Mutating a minibinder against a RelE/ParE family toxin

The starting design is an 82-residue minibinder that lies against a type II toxin-antitoxin system toxin of the RelE/ParE family.

Target: MFHLLIEQEQVDKINSFDEKSRRITKEKLLSLRENPYPGKRGDKEKLCLKDGYVLYRLHIGRTWTAFYRIYDEDKAVKILDVMPIEQAHKKYGHFRSFSE

Starting design: QLEELRRLFRETQEAMRARGYDPVLPPEEEEEEEEEDFSDFHFFPRVNGNGGGELSEEEEREIIRLYVRLLRLYEEYLRARQ

Predicted structure:
Amino acid sequence: MFHLLIEQEQVDKINSFDEKSRRITKEKLLSLRENPYPGKRGDKEKLCLKDGYVLYRLHIGRTWTAFYRIYDEDKAVKILDVMPIEQAHKKYGHFRSFSE
Amino acid sequence: QLEELRRLFRETQEAMRARGYDPVLPPEEEEEEEEEDFSDFHFFPRVNGNGGGELSEEEEREIIRLYVRLLRLYEEYLRARQ
């Protein structure tokens, strides 16, 4: 099982969501502890950035998106950003995604 | 061996502190929470809150490695001290 790591900035951000969004986000993020890799469900995507930097995206309901990194050797997942889908598209919409 | 585990644990804590991080440990017992918080997450704030601005990818990977090592050593310590 993976260790789920998060910094206070993102915790504060998630705590500012309405109660329903906060619960759904927490549940979905906690599911990454079992399997953070893309699979059959299609709710996770691997993103390859310009520098070969690898980032992952998790869809949370129809409203939110979380970005995270996987440190497989350490069995850790670090939550980097959680934001509305509209904002995610603006910030990361030019990056290429693919399934592995 | 408890003594070896304590030594390794302390060494890992010192390495984290040298990098400006507070080696916060998870609670020893599970908490049942009725409110939505992040007690199931592992959280590690910087000690001075100003640890050099943004971390390089290499620096971030190293602190992640140290923290996970700390968590694993703590789990082994708890098992051994029973």
């Amino acid at each position: 099982m993976f260790h789920l790591l998060i910094e206070q900035e993102q915790v504060d951000k998630i705590n500012s969501f309405d109660e329903k969004s906060r619960r759904i986000t927490k549940e979905k993020l906690l599911s990454l502890r079992e399997n953070p890799y893309p699979g059959k469900r299609g709710d996770k995507e691997k993103l390859c950035l310009k520098d070969g930097y690898v980032l992952y995206r998790l869809h949370i309901g129809r409203t939110w998106t979380a970005f995270y990194r996987i440190y497989d050797e350490d069995k850790a997942v670090k939550i980097l950003d959680v934001m509305p889908i509209e904002q995610a598209h603006k910030k990361y919409g030019h990056f290429r995604s693919f399934s592995e | 061996q408890l003594e070896e585990l304590r030594r390794l644990f302390r060494e890992t804590q010192e390495a984290m502190r040298a990098r400006g991080y507070d080696p916060v440990l998870p609670p020893e017992e599970e908490e049942e929470e009725e409110e939505e918080d992040f007690s199931d997450f592992h959280f590690f704030p910087r000690v001075n809150g100003n640890g050099g601005g943004e971390l390089s990818e290499e620096e971030e990977r190293e602190i992640i490695r140290l923290y996970v090592r700390l968590l694993r050593l703590y789990e082994e310590y708890l098992r051994a001290r029973q």

A binder loop runs along the target's first strand, where binder His42 makes backbone hydrogen bonds with target Leu4 and Ile6. Binder Phe38, Phe41, Phe43 and Phe44 rest on the mostly nonpolar surface around it. The binder's second helix covers target His3, Leu5, Tyr71 and Asp74, and forms salt bridges with target Arg69 and Lys78.

Nothing here is assayed: every structure and every effect on binding is a model's prediction. Each round mutates the binder and compares the result with the incumbent, the best design so far.

Round 1. Asp37 to Glu. This loop aspartate has a backbone hydrogen bond to target Lys26. Taken on its own, the mutation is predicted to be binding-neutral. Glu37 forms salt bridges with target Arg22 and Lys26, while binder His42 loses its packing on target Leu5. Exposed charge pairs may gain little over contact with water. The starting design remains the incumbent.

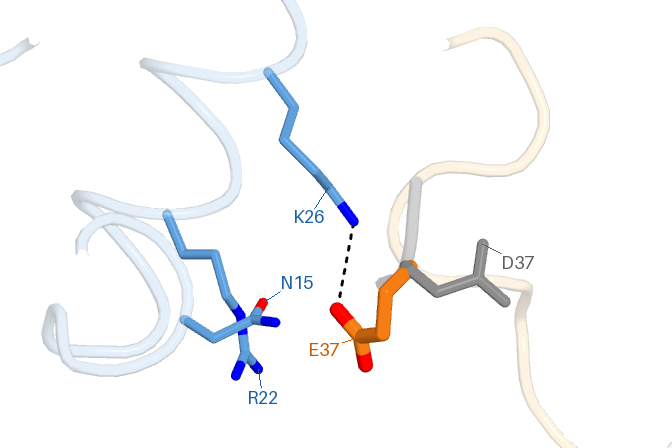
Asp37 to Glu near target Asn15, Arg22 and Lys26, with the old side chain gray, the new one orange and target residues blue. Throughout, dashed lines are the polar contacts of just the one model drawn; the text counts only contacts that most of the models share.

Round 2. Phe41 to Tyr and Arg72 to Gln. Phe41 sits against target Leu4, Ile6, Leu29 and Leu30, and Arg72, in the second helix, hydrogen-bonds to the backbone of target Asp74. Model output for the pair: essentially unaltered binding. Tyr41 keeps the nonpolar contacts and adds target Lys26, whereas Gln72 finds no lasting partner. Either both changes are tolerated or they offset each other. Neither is kept.

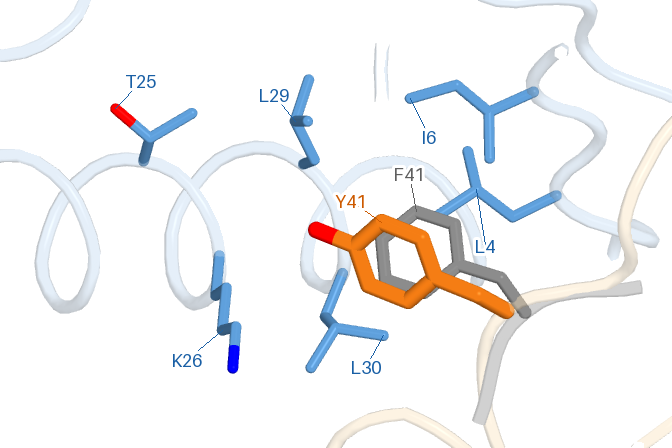
Phe41 to Tyr among target Leu4, Ile6, Thr25, Lys26, Leu29 and Leu30.

Round 3. Ile64 to Phe and Glu75 to Val, both in the second helix. Ile64 rests on target Leu5 and Tyr71, while Glu75 only grazes target His3. The expected effect on affinity is detrimental. The model cannot place this variant reliably, so its contacts are unknown. A ring at 64 may crowd the helix off the target, though Val75 could also contribute. The incumbent stands.

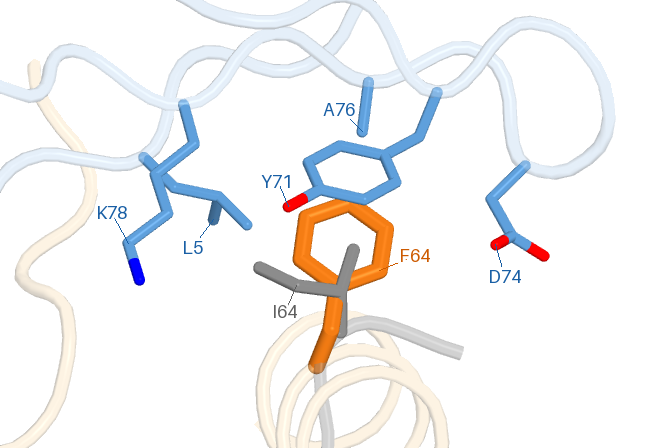
Ile64 to Phe beside target Leu5, Tyr71, Asp74, Ala76 and Lys78.

Round 4. His42 to Met and Ile64 to Ala. Besides its backbone pairing, His42 hydrogen-bonds to target His3 and lies against His3 and Leu5. Ile64 covers target Leu5 and Tyr71. Taken together, the mutations are predicted to disfavor binding. No dependable binding geometry emerges. Losing a ring from the loop and bulk from the helix could loosen both parts of the interface. Both are dropped.

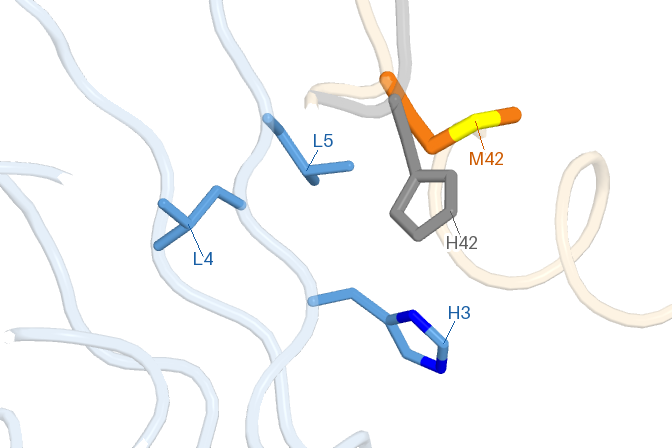
His42 to Met alongside target His3, Leu4 and Leu5.

Round 5. Arg65 to Lys. This helix arginine leans on target Asp74. Model output for the mutation: about the same binding. The placement of the binder is uncertain, so the result only tentatively suggests that either long, positive side chain serves here. Arg65 stays.

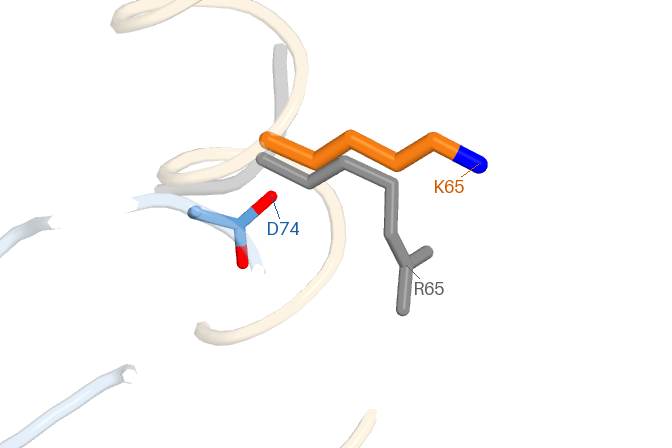
Arg65 to Lys next to target Asp74.

Round 6. Phe41 to Val and Arg72 to Tyr. Phe41 occupies the nonpolar patch around target Leu4 and Leu30, and Arg72 reaches the backbone of target Asp74. No clear effect on affinity is expected. The modelled complex is again unreliable, which makes this weak evidence that a smaller aliphatic side chain is acceptable at 41. The incumbent is unchanged.

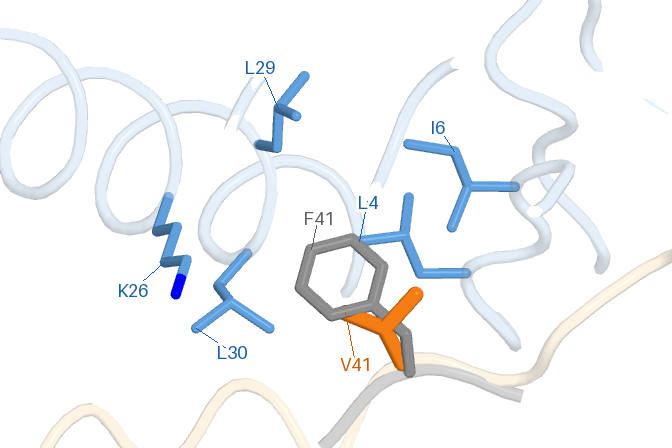
Phe41 to Val with target Leu4, Ile6, Lys26, Leu29 and Leu30.

Round 7. Arg61 to Asn and Ile64 to Trp. In the helix, Arg61 brushes target Tyr71, and Ile64 lies on Tyr71 and Leu5. Together, the mutations appear in the model to disfavor binding. There is no trustworthy structure to inspect. Tryptophan may be too large for the space under the helix, but its effect cannot be separated from that of Asn61. Neither is carried forward.

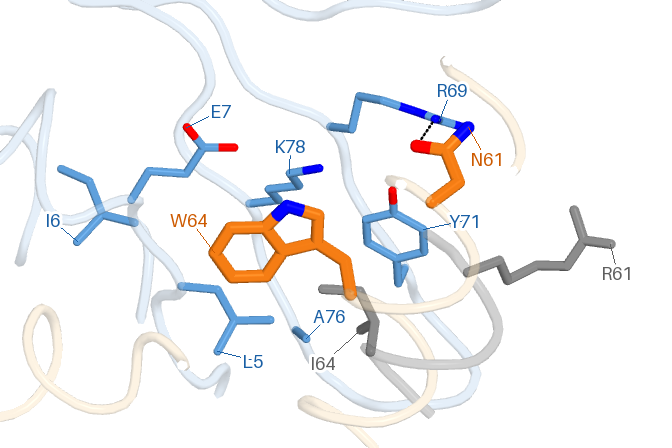
Ile64 to Trp and Arg61 to Asn, with target Leu5, Ile6, Glu7, Arg69, Tyr71, Ala76 and Lys78.

Round 8. Phe38 to Trp and His42 to Tyr, both in the loop. Phe38 touches target Val11 and Ile14, and His42 runs along target residues 3 to 6. Model output for the pair: improved binding. Trp38 keeps the old contacts, extends to target Asn15 and Lys26, and hydrogen-bonds to Asn15. Tyr42 preserves the backbone pairing and lies on target His3 and Leu4, without the hydrogen bond to His3. The indole's broader face and hydrogen-bond donor plausibly help, although neither mutation is tested alone. This variant becomes the incumbent.

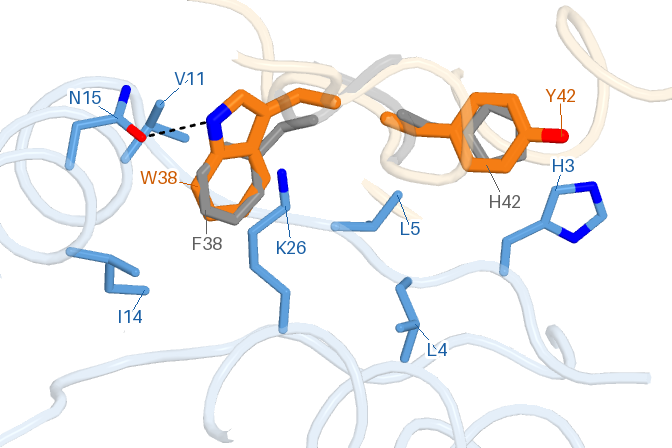
His42 to Tyr and Phe38 to Trp, with target His3, Leu4, Leu5, Val11, Ile14, Asn15 and Lys26.

Round 9. Phe41 to Met and Ile64 to Tyr. These residues cover the target's Leu4 and Leu30 patch and its Leu5 and Tyr71 surface, respectively. The expected effect on affinity is strongly detrimental. The model settles on no reliable arrangement. Every aromatic tried at 64 has accompanied a predicted loss, which points toward crowding, though Met41 may share the blame. The incumbent holds.

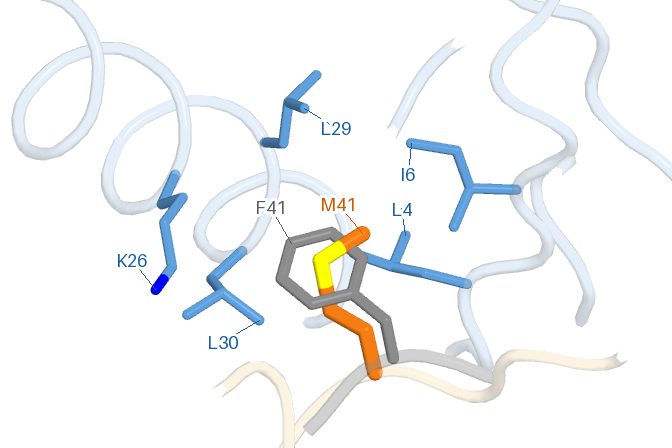
Phe41 to Met amid target Leu4, Ile6, Lys26, Leu29 and Leu30.

Round 10. Asp40 to Gly and Tyr67 to Phe. Asp40, in the loop, skims target Leu30 and Arg33, while Tyr67, in the helix, rests on target Leu5. Taken together, the mutations are predicted to favor binding. Gly40 makes only glancing contact, and Phe67 stays on Leu5. Binder Phe41 gains target Lys26, while binder Tyr42 and Ile64 lose Leu4 and Leu5, respectively. These shifts do not readily explain the gain; glycine may ease the loop's fit, or losing the hydroxyl may suit a nonpolar neighbor. Both mutations join the incumbent.

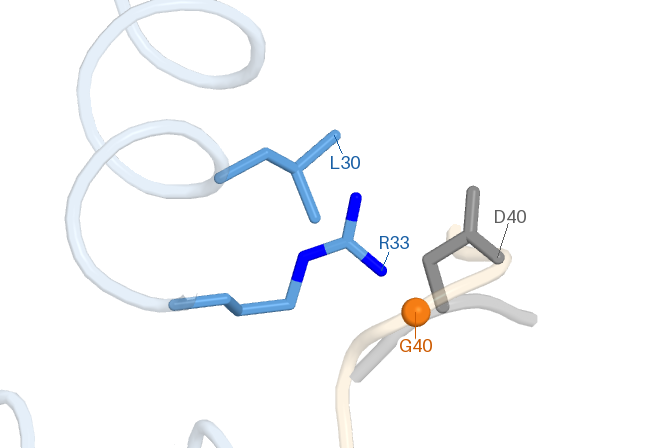
Asp40 to Gly near target Leu30 and Arg33.

Round 11. Trp38 to Lys and Glu60 to Arg. Trp38 spans target Val11, Ile14, Asn15 and Lys26. Glu60, in the helix, pairs with target Arg69 and Lys78 and hydrogen-bonds to Tyr71. Model output for the pair: impaired binding. Lys38 holds no steady contact, and Arg60 puts positive charge close to target Arg69. Binder Glu36 and Asp37 also lose their hold around target Arg22 and Lys26. Both lost packing and repulsion are likely causes, and the variant is discarded.

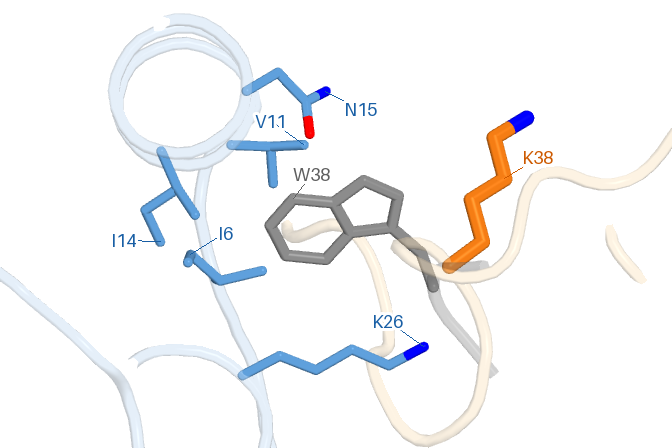
Trp38 to Lys facing target Ile6, Val11, Ile14, Asn15 and Lys26.

Round 12. Phe41 to Ile and Glu57 to Asp. Phe41 contacts target Leu4, Ile6, Lys26, Leu29 and Leu30. Glu57, in the helix, touches target Tyr53 and pairs with Arg69. Little effect on affinity is expected. Ile41 retains Leu4, Ile6 and Leu30, and Asp57 retains the salt bridge but leaves Tyr53. The contacts that survive may be the ones that matter most. The incumbent stays.

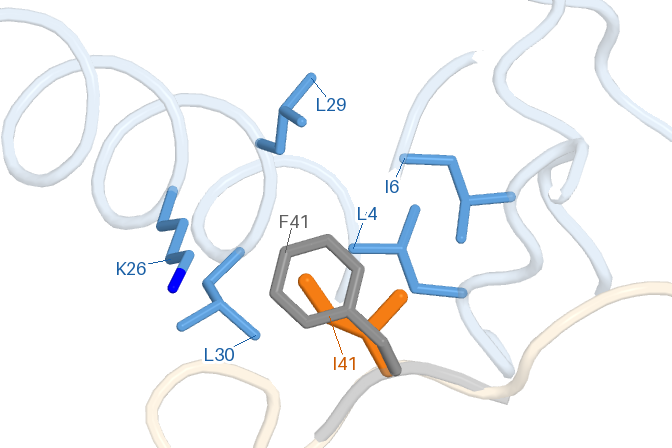
Phe41 to Ile against target Leu4, Ile6, Lys26, Leu29 and Leu30.

Round 13. Glu36 to Arg and Phe41 to Ile. Glu36, in the loop, forms salt bridges with target Arg22 and Lys26, and Phe41 sits as in round 12. In combination, the mutations appear in the model to favor binding. Arg36 has no persistent target contact, Ile41 again covers target Leu4, Ile6 and Leu30, and binder Trp38 now reaches Ile6. The loop may seat better, but Ile41 brought no gain with its previous partner, so the credit belongs to the pair. This is the new incumbent.

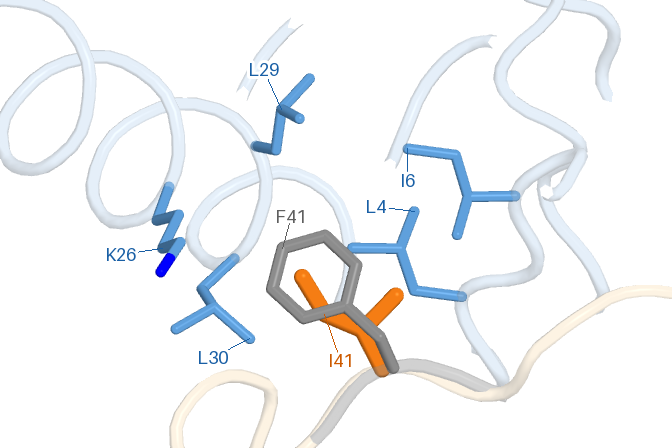
Phe41 to Ile, shown with target Leu4, Ile6, Lys26, Leu29 and Leu30.

Round 14. Ile64 to Ala. In this incumbent, Ile64 lies on target Tyr71 and Asp74. Model output for the mutation: greatly impaired binding. Ala64 touches only Tyr71. Binder Trp38, Tyr42 and Glu60 lose contacts with target Ile6, His3 and Lys78, respectively, and new polar links from binder Tyr21 and Arg46 to target Glu7 do not compensate. A methyl group probably underfills the site and lets the interface shift. Ile64 is retained.

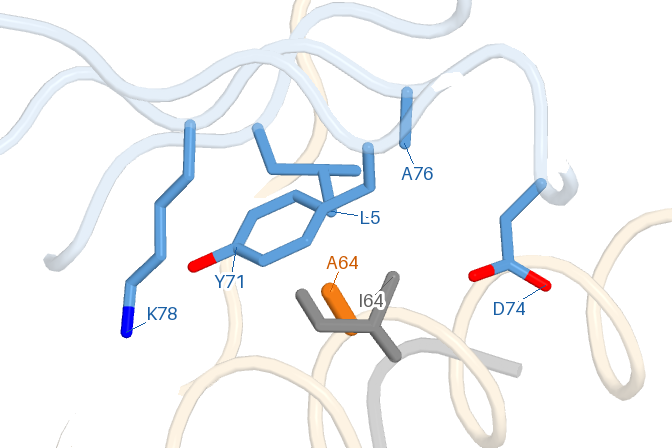
Ile64 to Ala near target Leu5, Tyr71, Asp74, Ala76 and Lys78.

Round 15. Asp37 to Glu and Ile64 to Val. Asp37 now has both a backbone hydrogen bond and a salt bridge to target Lys26, and Ile64 meets target Tyr71 and Asp74. No appreciable effect on affinity is expected. Glu37 keeps just the salt bridge, and Val64 rests on target Leu5 and Tyr71. Binder Trp38 leaves target Ile6, and binder Glu57 unpairs from target Arg69. Valine seems to preserve the branched bulk that alanine lacks. Neither mutation is adopted.

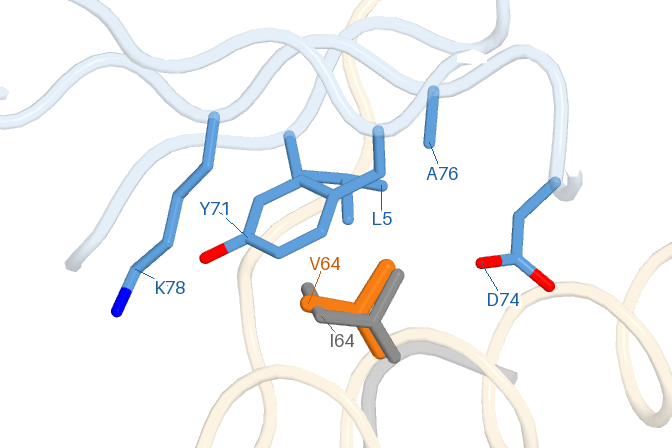
Ile64 to Val with target Leu5, Tyr71, Asp74, Ala76 and Lys78.

Round 16. Glu60 to Thr. Glu60 bridges to target Arg69 and Lys78 and hydrogen-bonds to Tyr71. Taken on its own, the mutation is predicted to strongly favor binding. Thr60 gives up those polar links and simply packs against Tyr71, while binder Phe44 leaves target Glu7. A short, neutral side chain may fit here without the cost of stripping water from a charge, though the contacts alone do not account for so large a gain. Thr60 enters the incumbent.

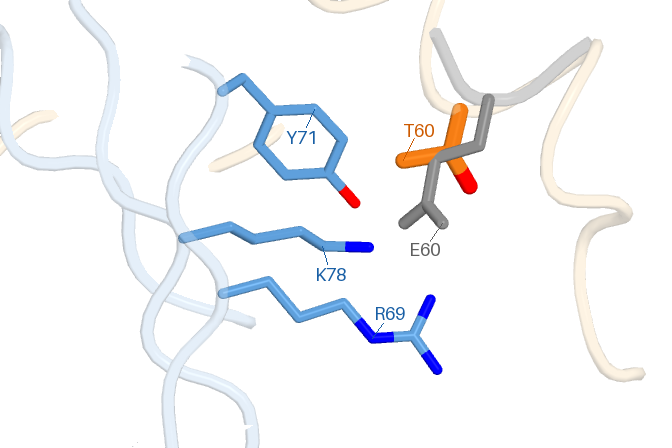
Glu60 to Thr beside target Arg69, Tyr71 and Lys78.

Round 17. Asp37 to Glu. Asp37 now makes only faint contact with target Lys26. Model output for the mutation: impaired binding. Glu37 gains a salt bridge and a backbone hydrogen bond to Lys26, and some packing appears elsewhere, but binder Phe43, Phe44 and Arg46 all let go of target Gln8. Engaging Lys26 may pull the loop from a more valuable position, which could explain why a mutation neutral in round 1 is costly here. Asp37 stays.

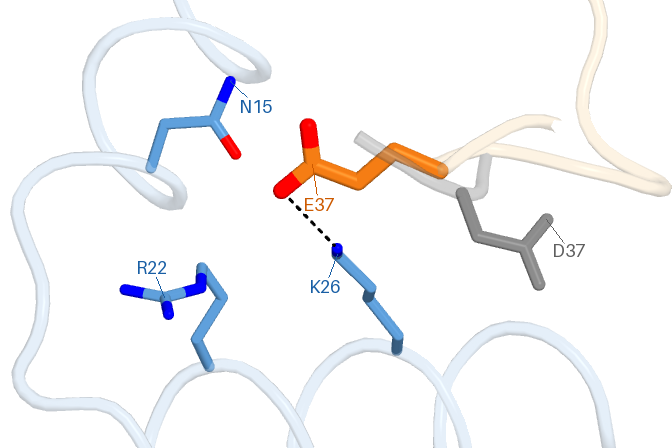
Asp37 to Glu with target Asn15, Arg22 and Lys26.

Round 18. Asp37 to Glu and Glu57 to Asp. Asp37 grazes target Lys26, and Glu57 pairs with target Arg69. The expected effect on affinity is detrimental. Glu37 bridges to target Arg22 and Lys26, Asp57 keeps Arg69, and binder Arg61 gains a salt bridge to target Asp74. The same contacts with target Gln8 disappear as in round 17, so Glu37 is the likelier cause. Both are dropped.

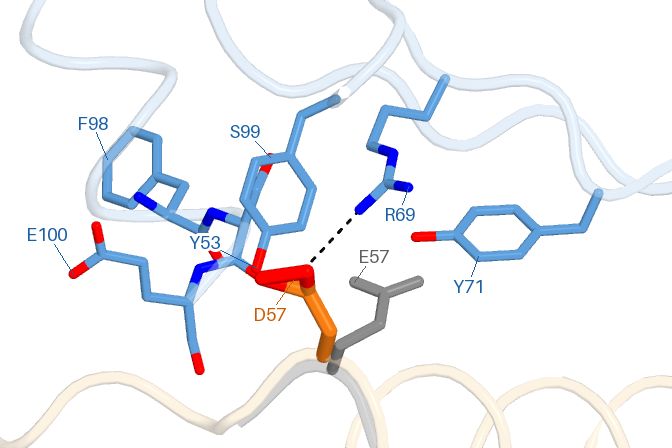
Glu57 to Asp with target Tyr53, Arg69, Tyr71, Phe98, Ser99 and Glu100.

The best design overall comes from round 16. It carries Glu36 to Arg, Phe38 to Trp, Asp40 to Gly, Phe41 to Ile, His42 to Tyr, Glu60 to Thr and Tyr67 to Phe. It is predicted to bind far better than the start, with a confidently modelled interface.

Final design: QLEELRRLFRETQEAMRARGYDPVLPPEEEEEEEERDWSGIYFFPRVNGNGGGELSEEETREIIRLFVRLLRLYEEYLRARQ

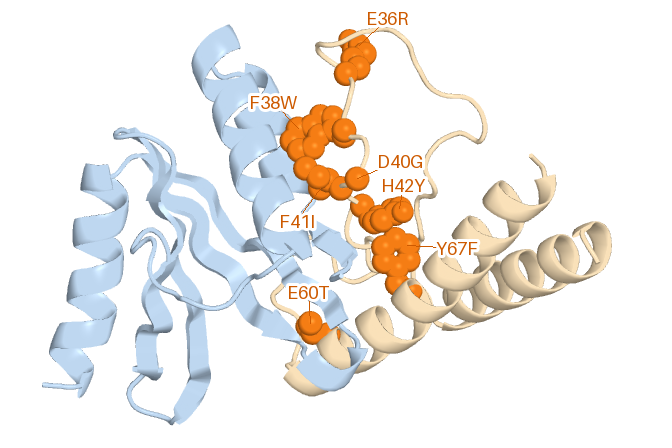
The whole final complex, with the target pale blue, the binder pale orange and side chains that differ from the start as orange spheres.

The predictions favor a loop that pairs its backbone with target Leu4 and Ile6 and surrounds that strand with hydrophobic side chains. Binder position 38 suits a large aromatic that covers target Val11 and Ile14 and hydrogen-bonds to Asn15. Position 41 accepts an aromatic or isoleucine against target Leu4, Ile6 and Leu30, and Tyr42 lies on target His3. Contacts from binder Phe43, Phe44 and Arg46 to target Gln8 appear worth protecting.

On the helix, the predictions favor a medium, branched aliphatic at 64 and a short, neutral threonine at 60, both against target Tyr71. Binder Phe67 covers target Leu5, and an acid at 57 pairs with target Arg69.

They argue against alanine at 64 and, from paired mutations only, against aromatics at 64, lysine at 38 and arginine at 60. Salt bridges are a poor guide on this target: adding them at binder position 37 brings no predicted benefit, and the largest predicted gain comes from giving them up at 60.